# Minibinder mutations against an NfeD-like domain protein

The target was the NfeD-like C-terminal domain-containing protein from Candidatus Cloacimonadota.

Target sequence: MNFSLFVSMFVTIFVIIQQRKKKRMFIVLLRRKCMERLQVDISLLKNLMGREVRIYYLTIDSMSSSETGLIKSVNEDWVLLENKKGKDVLISNDKIIKINTK

Starting binder sequence: DEEIQFYLLELVDAVGEEDIERGERIANIIKKIIDENPDKIDKEYIIYFDYIEFNLDLLIKKNQ

The predicted pose of the binder on its target:
Amino acid sequence: MNFSLFVSMFVTIFVIIQQRKKKRMFIVLLRRKCMERLQVDISLLKNLMGREVRIYYLTIDSMSSSETGLIKSVNEDWVLLENKKGKDVLISNDKIIKINTK
Amino acid sequence: DEEIQFYLLELVDAVGEEDIERGERIANIIKKIIDENPDKIDKEYIIYFDYIEFNLDLLIKKNQ
């Protein structure tokens, strides 16, 4: 194996790892800033009581998911949604990304 | 990457300060960046942009 090719491959891998680390650090910073600066207004959520909605929310793994159903209850901490299967889903208010109404 | 990162942070600040005009300007800049390079923008940035934009839209409706 050519020594100079080996060194070039190692530098390339190191650069990729550092770029991924920087991006991960940025996402952590962005999430923290969002949680500190942005608060969901519970009164707007209460206005949607009894309506069929699709709620998009953040999961624990920083992925997004959605649930469609009827808003049954809203408080300072959670929204309770009855999905189309008749099952209750509890969504934390601070994880809500987007609400679409029908 | 560094351009959209900057504007995402500035958008959070604008929404947190309830500066609707600045928030709308920054949101439009981010939309343009995403539209120009849809395959090159990390999906996680788009998810957070949607989250911040949702909060801006709530702020706008609150002031109408």
């Amino acid at each position: 194996m050519n020594f100079s090719l080996f060194v070039s491959m190692f530098v390339t891998i190191f650069v990729i790892i550092q770029q991924r680390k920087k991006k991960r650090m940025f996402i952590v910073l962005l999430r923290r800033k969002c949680m500190e600066r942005l608060q969901v207004d519970i009164s707007l959520l209460k206005n949607l009581m009894g309506r069929e909605v699709r709620i998009y929310y953040l999961t624990i793994d920083s992925m997004s998911s959605s649930e469609t159903g009827l808003i049954k209850s809203v408080n300072e901490d959670w929204v309770l949604l009855e999905n189309k299967k008749g099952k209750d889903v509890l969504i934390s208010n601070d994880k809500i990304i987007k609400i679409n109404t029908k | 990457d560094e351009e959209i990162q900057f504007y995402l942070l500035e958008l959070v600040d604008a929404v947190g300060e309830e500066d609707i005009e600045r928030g709308e300007r920054i949101a439009n800049i981010i939309k343009k960046i995403i539209d120009e390079n849809p395959d090159k923008i990390d999906k996680e940035y788009i998810i957070y942009f949607d989250y911040i934009e949702f909060n801006l839209d709530l702020l706008i409706k609150k002031n109408q």

Every structure here was predicted, and every verdict on binding came from scoring those models rather than from measurement.

## Trial 1: binder positions 15, 48 and 51

With alanine in place of Val15, phenylalanine in place of Tyr48 and threonine in place of Tyr51, predicted affinity fell sharply, so the starting design remained the incumbent. In helix 1, Val15 had touched target Leu38. In helix 3, Tyr48 had rested against target Leu30 and Arg31, and Tyr51 against target Cys34, Ile96 and Ile97. Smaller side chains may have left hydrophobic surface uncovered, but the variant had no reliable placement to inspect.

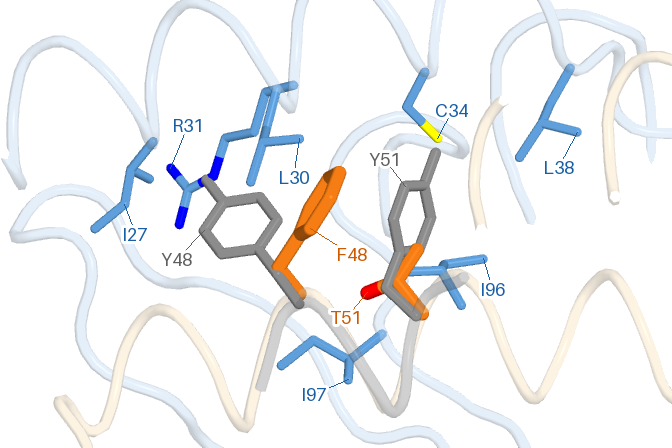
Phenylalanine in place of Tyr48 and threonine in place of Tyr51 near target Leu30, Arg31, Cys34 and Ile97, with old side chains gray, new ones orange and target residues blue. Throughout, dashed lines are the polar contacts of just the one model drawn; the text goes by what most predictions agree on, which may be fewer bonds.

## Trial 2: binder positions 12, 51 and 62

Tyrosine in place of Val12, alanine in place of Tyr51 and arginine in place of Lys62 were together predicted to be strongly deleterious. Val12 had nestled among target Lys33, Cys34, Arg37 and Leu38, where a large ring might not fit. Alanine offered little to replace the ring at 51, while Lys62 had only grazed target Asp41. No dependable complex emerged to separate these effects.

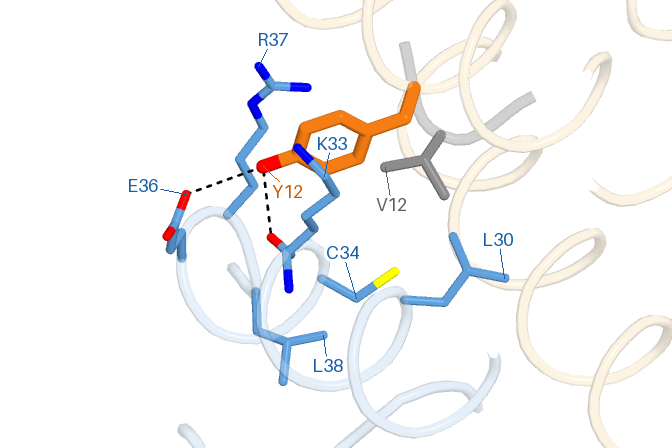
Tyrosine in place of Val12, beside target Lys33, Cys34, Arg37 and Leu38.

## Trial 3: binder positions 16, 48 and 54

Isoleucine in place of Gly16, glutamate in place of Tyr48 and tyrosine in place of Phe54 greatly reduced predicted binding. The variant could not be positioned with confidence. Gly16 had skimmed target Arg37 and Leu38, and Phe54 had lain along the target strand at Ile97, Lys98 and Ile99. Crowding at 16, or a charge beside target Leu30, could have been responsible.

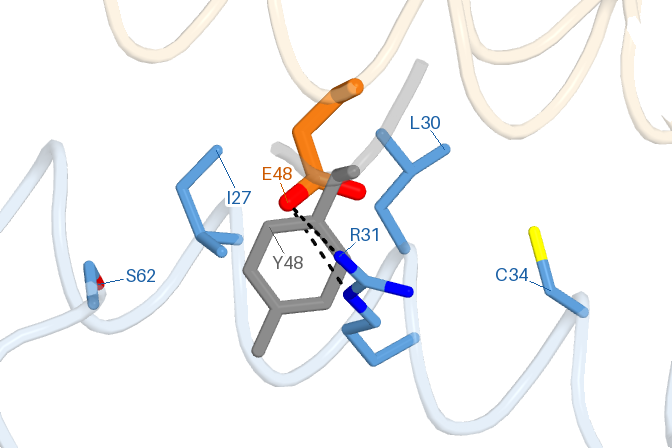
Glutamate in place of Tyr48, with target Ile27, Leu30, Arg31 and Cys34.

## Trial 4: binder positions 8, 44 and 55

A variant with isoleucine in place of Leu8, leucine in place of Glu44 and tyrosine in place of Asn55 was inferior by the score. Leu8 had contacted target Phe26 and Leu30, Glu44 target Ile27, and Asn55 target Leu38. Greasier side chains might have seemed suitable for such partners, but the binding geometry became uncertain and no single mutation could be blamed.

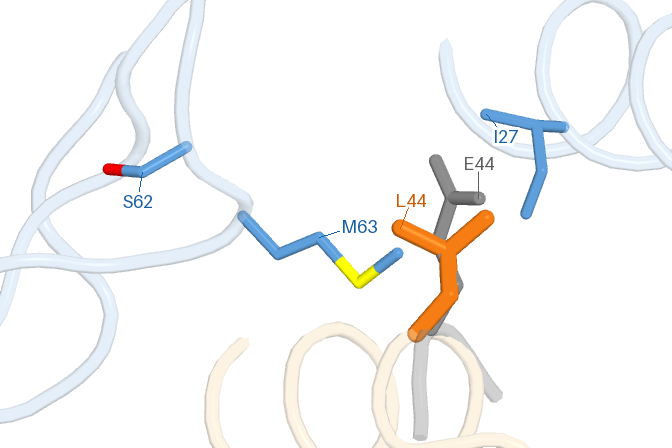
Leucine in place of Glu44, near target Ile27, Ser62 and Met63.

## Trial 5: binder positions 17, 50 and 55

With aspartate in place of Glu17, glutamate in place of Asp50 and histidine in place of Asn55, predicted affinity rose, and this design became the incumbent. Glu17 had only brushed target Arg37, whereas the shorter Asp17 formed a salt bridge with it. His55 kept the contact with target Leu38 and also reached Val40. Position 50 stayed at the fringe of target Ile97. Elsewhere, binder Tyr48 gained target Leu58, and binder Phe54 lost target Ile99. The salt bridge and the histidine's reach were both plausible contributors, though neither was tested alone.

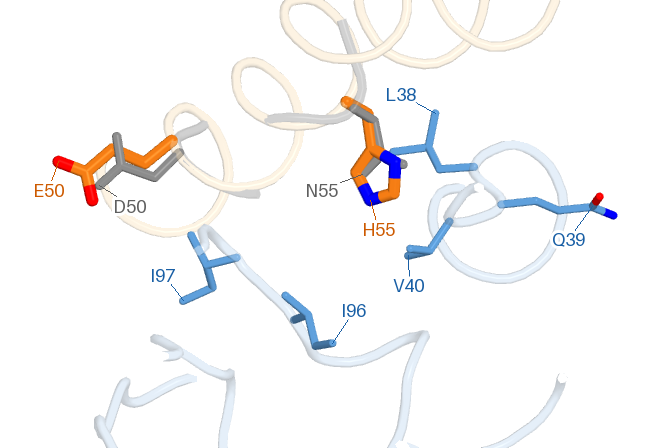
Histidine in place of Asn55 and glutamate in place of Asp50, with target Leu38, Val40 and Ile97.

## Trial 6: binder position 48

Phenylalanine in place of Tyr48 was predicted to be neutral, and the incumbent stayed. Either ring sat against target Ile27, Leu30, Arg31 and Leu58. The hydroxyl therefore seemed dispensable, which also made this mutation an unlikely sole cause of the drop in trial 1.

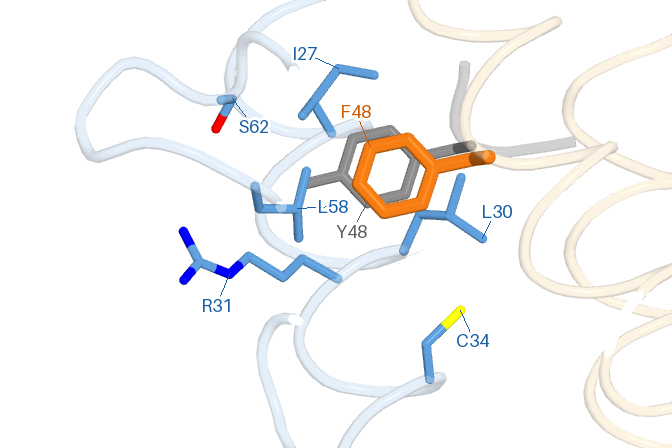
Phenylalanine in place of Tyr48, among target Ile27, Leu30, Arg31 and Leu58.

## Trial 7: binder position 44

Glutamine in place of Glu44 increased predicted affinity and was carried forward. The glutamate, early in helix 3, had formed a salt bridge with target Lys23 and touched Ile27 and Ser62. Glutamine gave up the bridge, kept Ile27, met Met63 and hydrogen-bonded to the backbone of target Asp61. An amide can donate a hydrogen bond where a carboxylate cannot, which may explain the preference. Binder Ile47 also gained target Met63, while binder Tyr48 gained target Cys34 and a hydrogen bond to Arg31.

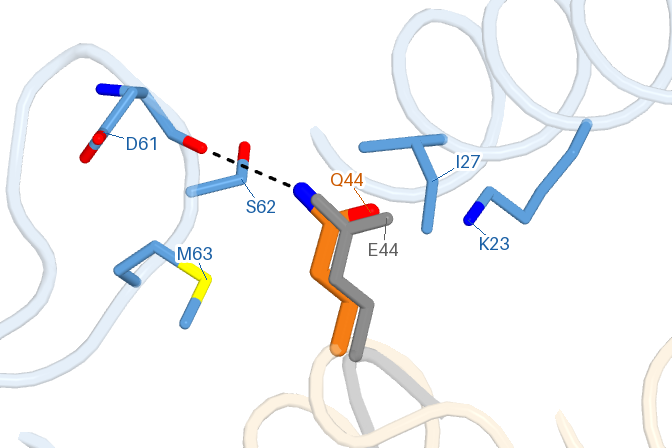
Glutamine in place of Glu44, with target Lys23, Ile27, Asp61 and Met63.

## Trial 8: binder position 51

Predicted binding improved with lysine in place of Tyr51, giving a new incumbent. Tyrosine had covered target Cys34, Leu38 and the stretch from Asp94 to Ile97, hydrogen-bonding to the Asp94 backbone. Lysine kept that bond, added one to the Ile96 backbone and still leaned on Ile97. A long, flexible chain ending in a hydrogen-bond donor apparently suited this backbone, which the earlier threonine and alanine could hardly have reached.

Neighbors shifted too. Binder Gln44 gained target Ser62, binder Ile47 gained target Ile97, and binder Phe54 recovered target Ile99. Binder Tyr48 lost its hydrogen bond to target Arg31 and its interactions with Ser62.

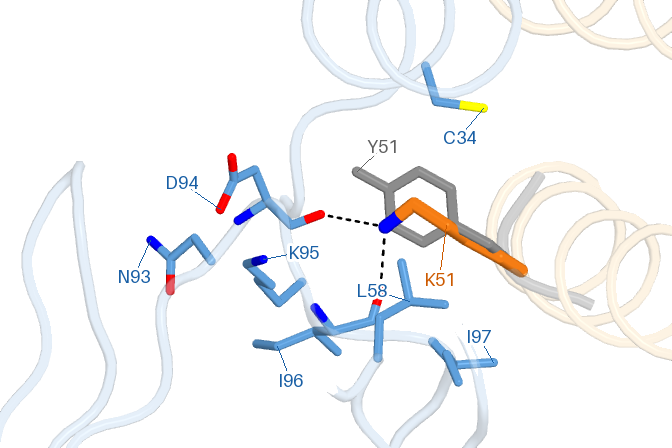
Lysine in place of Tyr51, near target Cys34, Asp94, Ile96 and Ile97.

## Trial 9: binder position 5

Glutamate in place of Gln5 left predicted binding essentially unchanged and was not kept. Both side chains rested on target Phe26 from the start of helix 1, although binder Gln44 lost touch with target Ser62. Their similar shapes probably let them make the same contact.

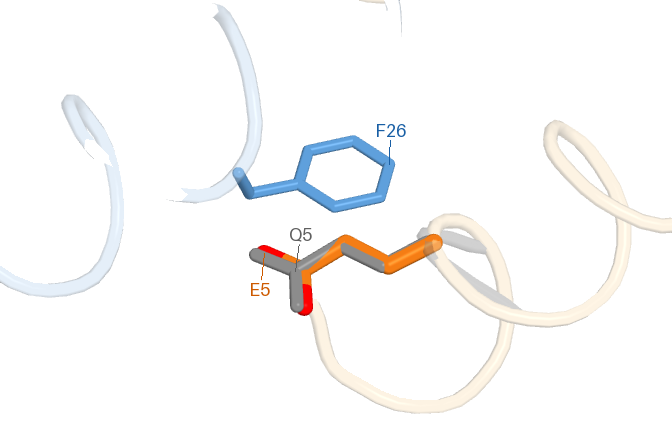
Glutamate in place of Gln5, beside target Phe26.

## Trial 10: binder position 32

With arginine in place of Lys32, predicted affinity held about level, so the incumbent stood. Neither side chain made lasting contact with the target from helix 2, and the positive charge was conserved, so a neutral result was unsurprising.

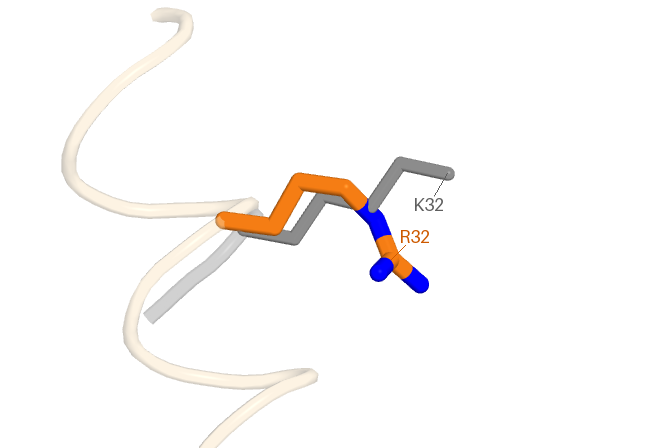
Arginine in place of Lys32, with no target residue close enough to draw.

## Trial 11: binder positions 8, 42 and 48

Valine in place of Leu8, asparagine in place of Asp42 and asparagine in place of Tyr48 were far inferior by the score. Leu8 had met target Phe26 and Leu30, the loop residue Asp42 had paired with target Lys23, and Tyr48 had covered target Leu30, Arg31, Cys34 and Leu58. Losing a charge and an aromatic ring together was plausibly costly, but the model was too uncertain to show what mattered.

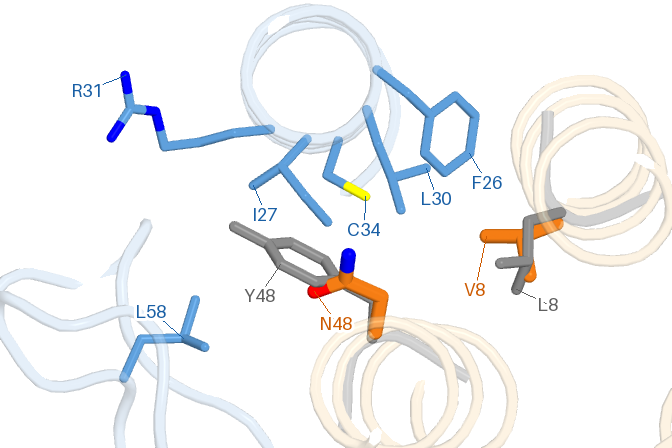
Asparagine in place of Tyr48 and valine in place of Leu8, laid onto the earlier design's pose near target Phe26, Leu30, Arg31 and Leu58.

## Trial 12: binder position 5

Predicted affinity fell steeply with arginine in place of Gln5. Glutamine had touched target Phe26, but the arginine variant found no trustworthy binding mode. Since glutamate had been tolerated, the likely problem was extra bulk or a positive charge near target Lys22 and Lys23. The contacts alone did not explain so large a loss.

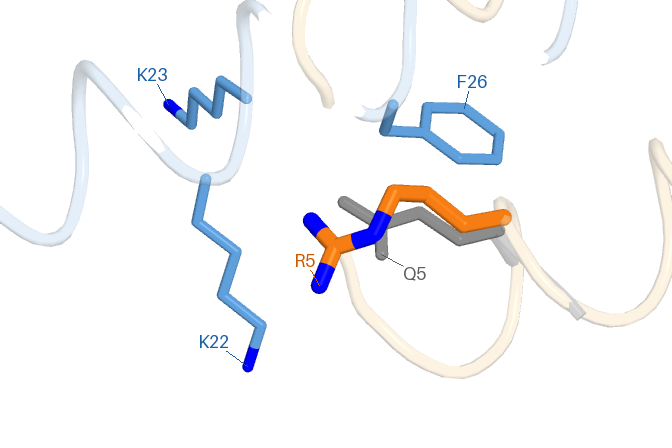
Arginine in place of Gln5, laid onto the earlier design's pose beside target Lys22, Lys23 and Phe26.

## Trial 13: binder position 8

Histidine in place of Leu8 was predicted to be neutral and was not adopted. It kept target Leu30 but lost Phe26, and binder Tyr48 lost target Cys34. Leucine thus seemed replaceable here, though the effects of isoleucine and valine, tried only in combinations, remained unknown.

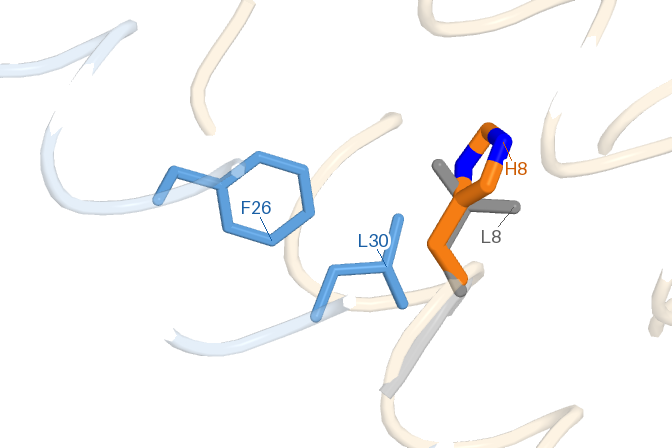
Histidine in place of Leu8, with target Phe26 and Leu30.

## Trial 14: binder positions 11, 48 and 57

Glycine in place of Leu11, phenylalanine in place of Tyr48 and glutamine in place of Asp57 were predicted to be beneficial, and all entered the incumbent. Positions 11 and 57 had no persistent target contact before or after. Phe48 kept target Leu30, Arg31, Cys34 and Leu58 and added Ile27 and Ser62.

Binder Glu50 gained a salt bridge with target Lys98, binder Asp13 closed against target Lys33, and binder Gln44 traded target Ser62 for Met63. Binder Lys51 lost its bond to the target Asp94 backbone, and binder Ile52 lost target Cys34. Phenylalanine alone had been neutral in an earlier background, so the gain may have come from the helices settling differently. It could not be credited to one mutation.

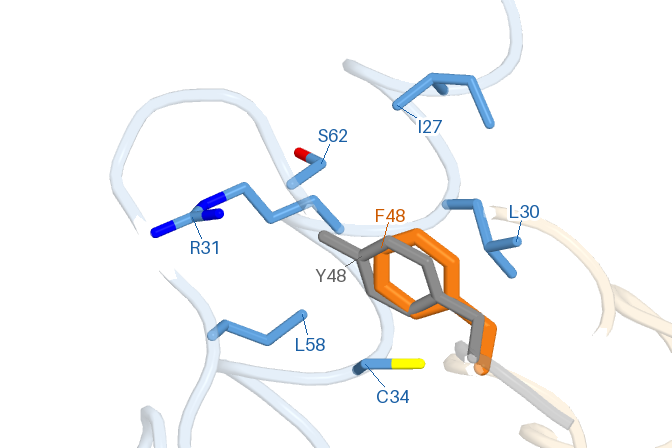
Phenylalanine in place of Tyr48, surrounded by target Ile27, Leu30, Arg31, Cys34, Leu58 and Ser62.

## Trial 15: binder positions 13, 17 and 44

With tyrosine in place of Asp13, tyrosine in place of Asp17 and leucine in place of Gln44, predicted affinity decreased greatly. Asp13 had formed salt bridges with target Lys33 and Arg37, Asp17 had paired with Arg37, and Gln44 had bonded to the target Asp61 backbone. The new side chains could not reproduce that chemistry, a likely reason why no credible complex was obtained.

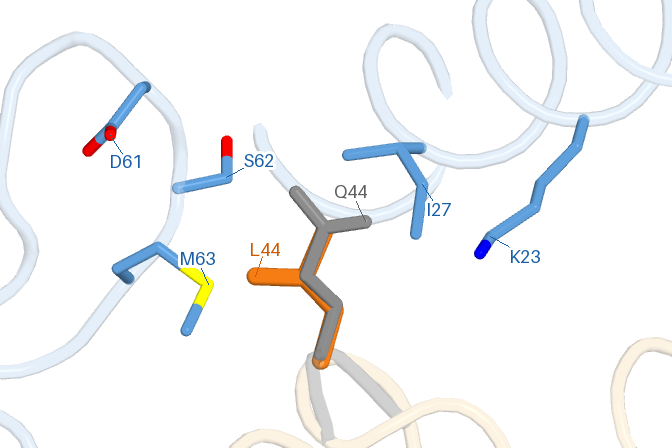
Leucine in place of Gln44, laid onto the earlier design's pose near target Ile27, Asp61 and Met63.

## Trial 16: binder position 44

Lysine in place of Gln44 was predicted to be strongly deleterious. It only grazed target Ile27, losing both Met63 and the bond to the Asp61 backbone. Lysine can also donate hydrogen bonds, so that ability was evidently not enough. Its greater length, or repulsion from target Lys23, may have kept it from fitting.

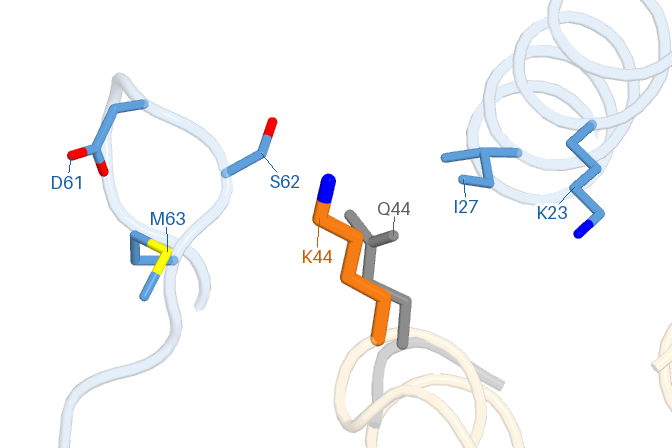
Lysine in place of Gln44, with target Lys23, Ile27, Asp61 and Met63.

## Trial 17: binder positions 17, 44 and 54

Predicted binding was much reduced by methionine in place of Asp17, phenylalanine in place of Gln44 and glutamine in place of Phe54. These removed the side chains that had paired with target Arg37, bonded to the Asp61 backbone and covered Lys98 and Ile99. Any of those losses could have mattered, and the binder's placement was too doubtful to tell.

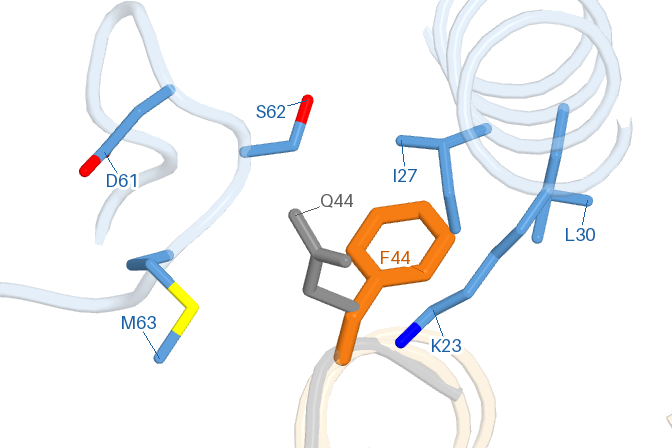
Phenylalanine in place of Gln44, laid onto the earlier design's pose among target Lys23, Ile27, Asp61 and Met63.

## Trial 18: binder positions 17, 44 and 48

Asparagine in place of Asp17, arginine in place of Gln44 and lysine in place of Phe48 sent predicted affinity far lower. No convincing arrangement was found. The mutations removed the charge facing target Arg37, the amide bonded to Asp61 and the ring against Ile27, Leu30 and Leu58. Added positive charge near target Lys23 and Arg31 may have compounded those losses.

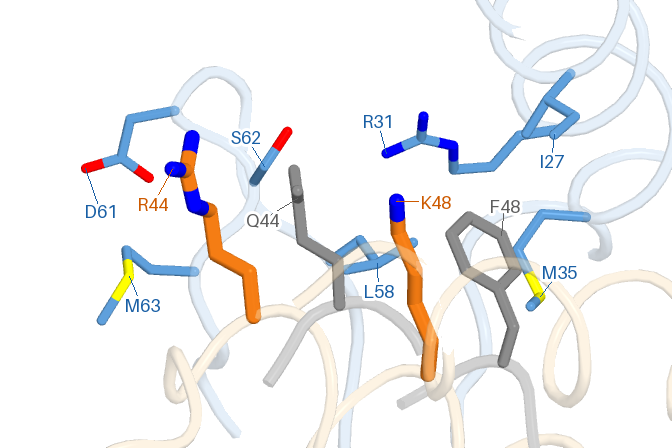
Lysine in place of Phe48 and arginine in place of Gln44, near target Ile27, Arg31, Leu58 and Asp61.

## The final design and what the predictions favored

The best design came from trial 14. It carried Gly11, Asp17, Gln44, Phe48, Glu50, Lys51, His55 and Gln57, had a confidently modelled interface, and was far superior to the start by the score.

Final sequence: DEEIQFYLLEGVDAVGDEDIERGERIANIIKKIIDENPDKIDKQYIIFFEKIEFHLQLLIKKNQ

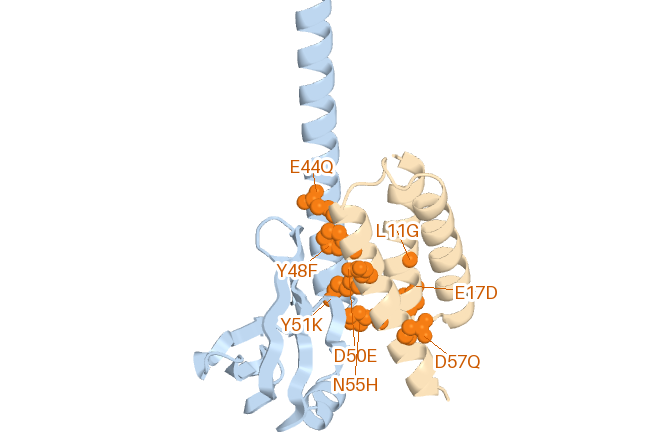
The whole final complex, with the target pale blue, the binder pale orange and side chains that differ from the start as orange spheres.

Binder helices 1 and 3 carried the interface. The predictions favored covering the target helix from Phe26 to Leu38 with nonpolar surface from binder Leu9, Val12, Val15, Tyr45 and an aromatic ring at 48. Binder Ile47 and Phe54 extended that cover to the target's Ile97 to Ile99 strand, while binder His55 and Leu58 met target Leu38 and Leu44, respectively.

Around this core, the favored design set acids against the target's bases: Asp13 and Asp17 at the Lys33 and Arg37 patch, Asp42 at Lys23, and Glu50 at Lys98. The clearest single gains in predicted affinity came from side chains that bonded to the target backbone, glutamine at 44 and lysine at 51. Binder positions 8 and 32 tolerated histidine and arginine, respectively.

The predictions argued most directly against arginine at 5 and lysine at 44, both near the target's basic patch around Lys23. On weaker evidence from combined mutations, they also discouraged bulk at 12 or 16, small residues at 51, polar replacements for the rings at 48 and 54, and removal of the acids facing the target's helix.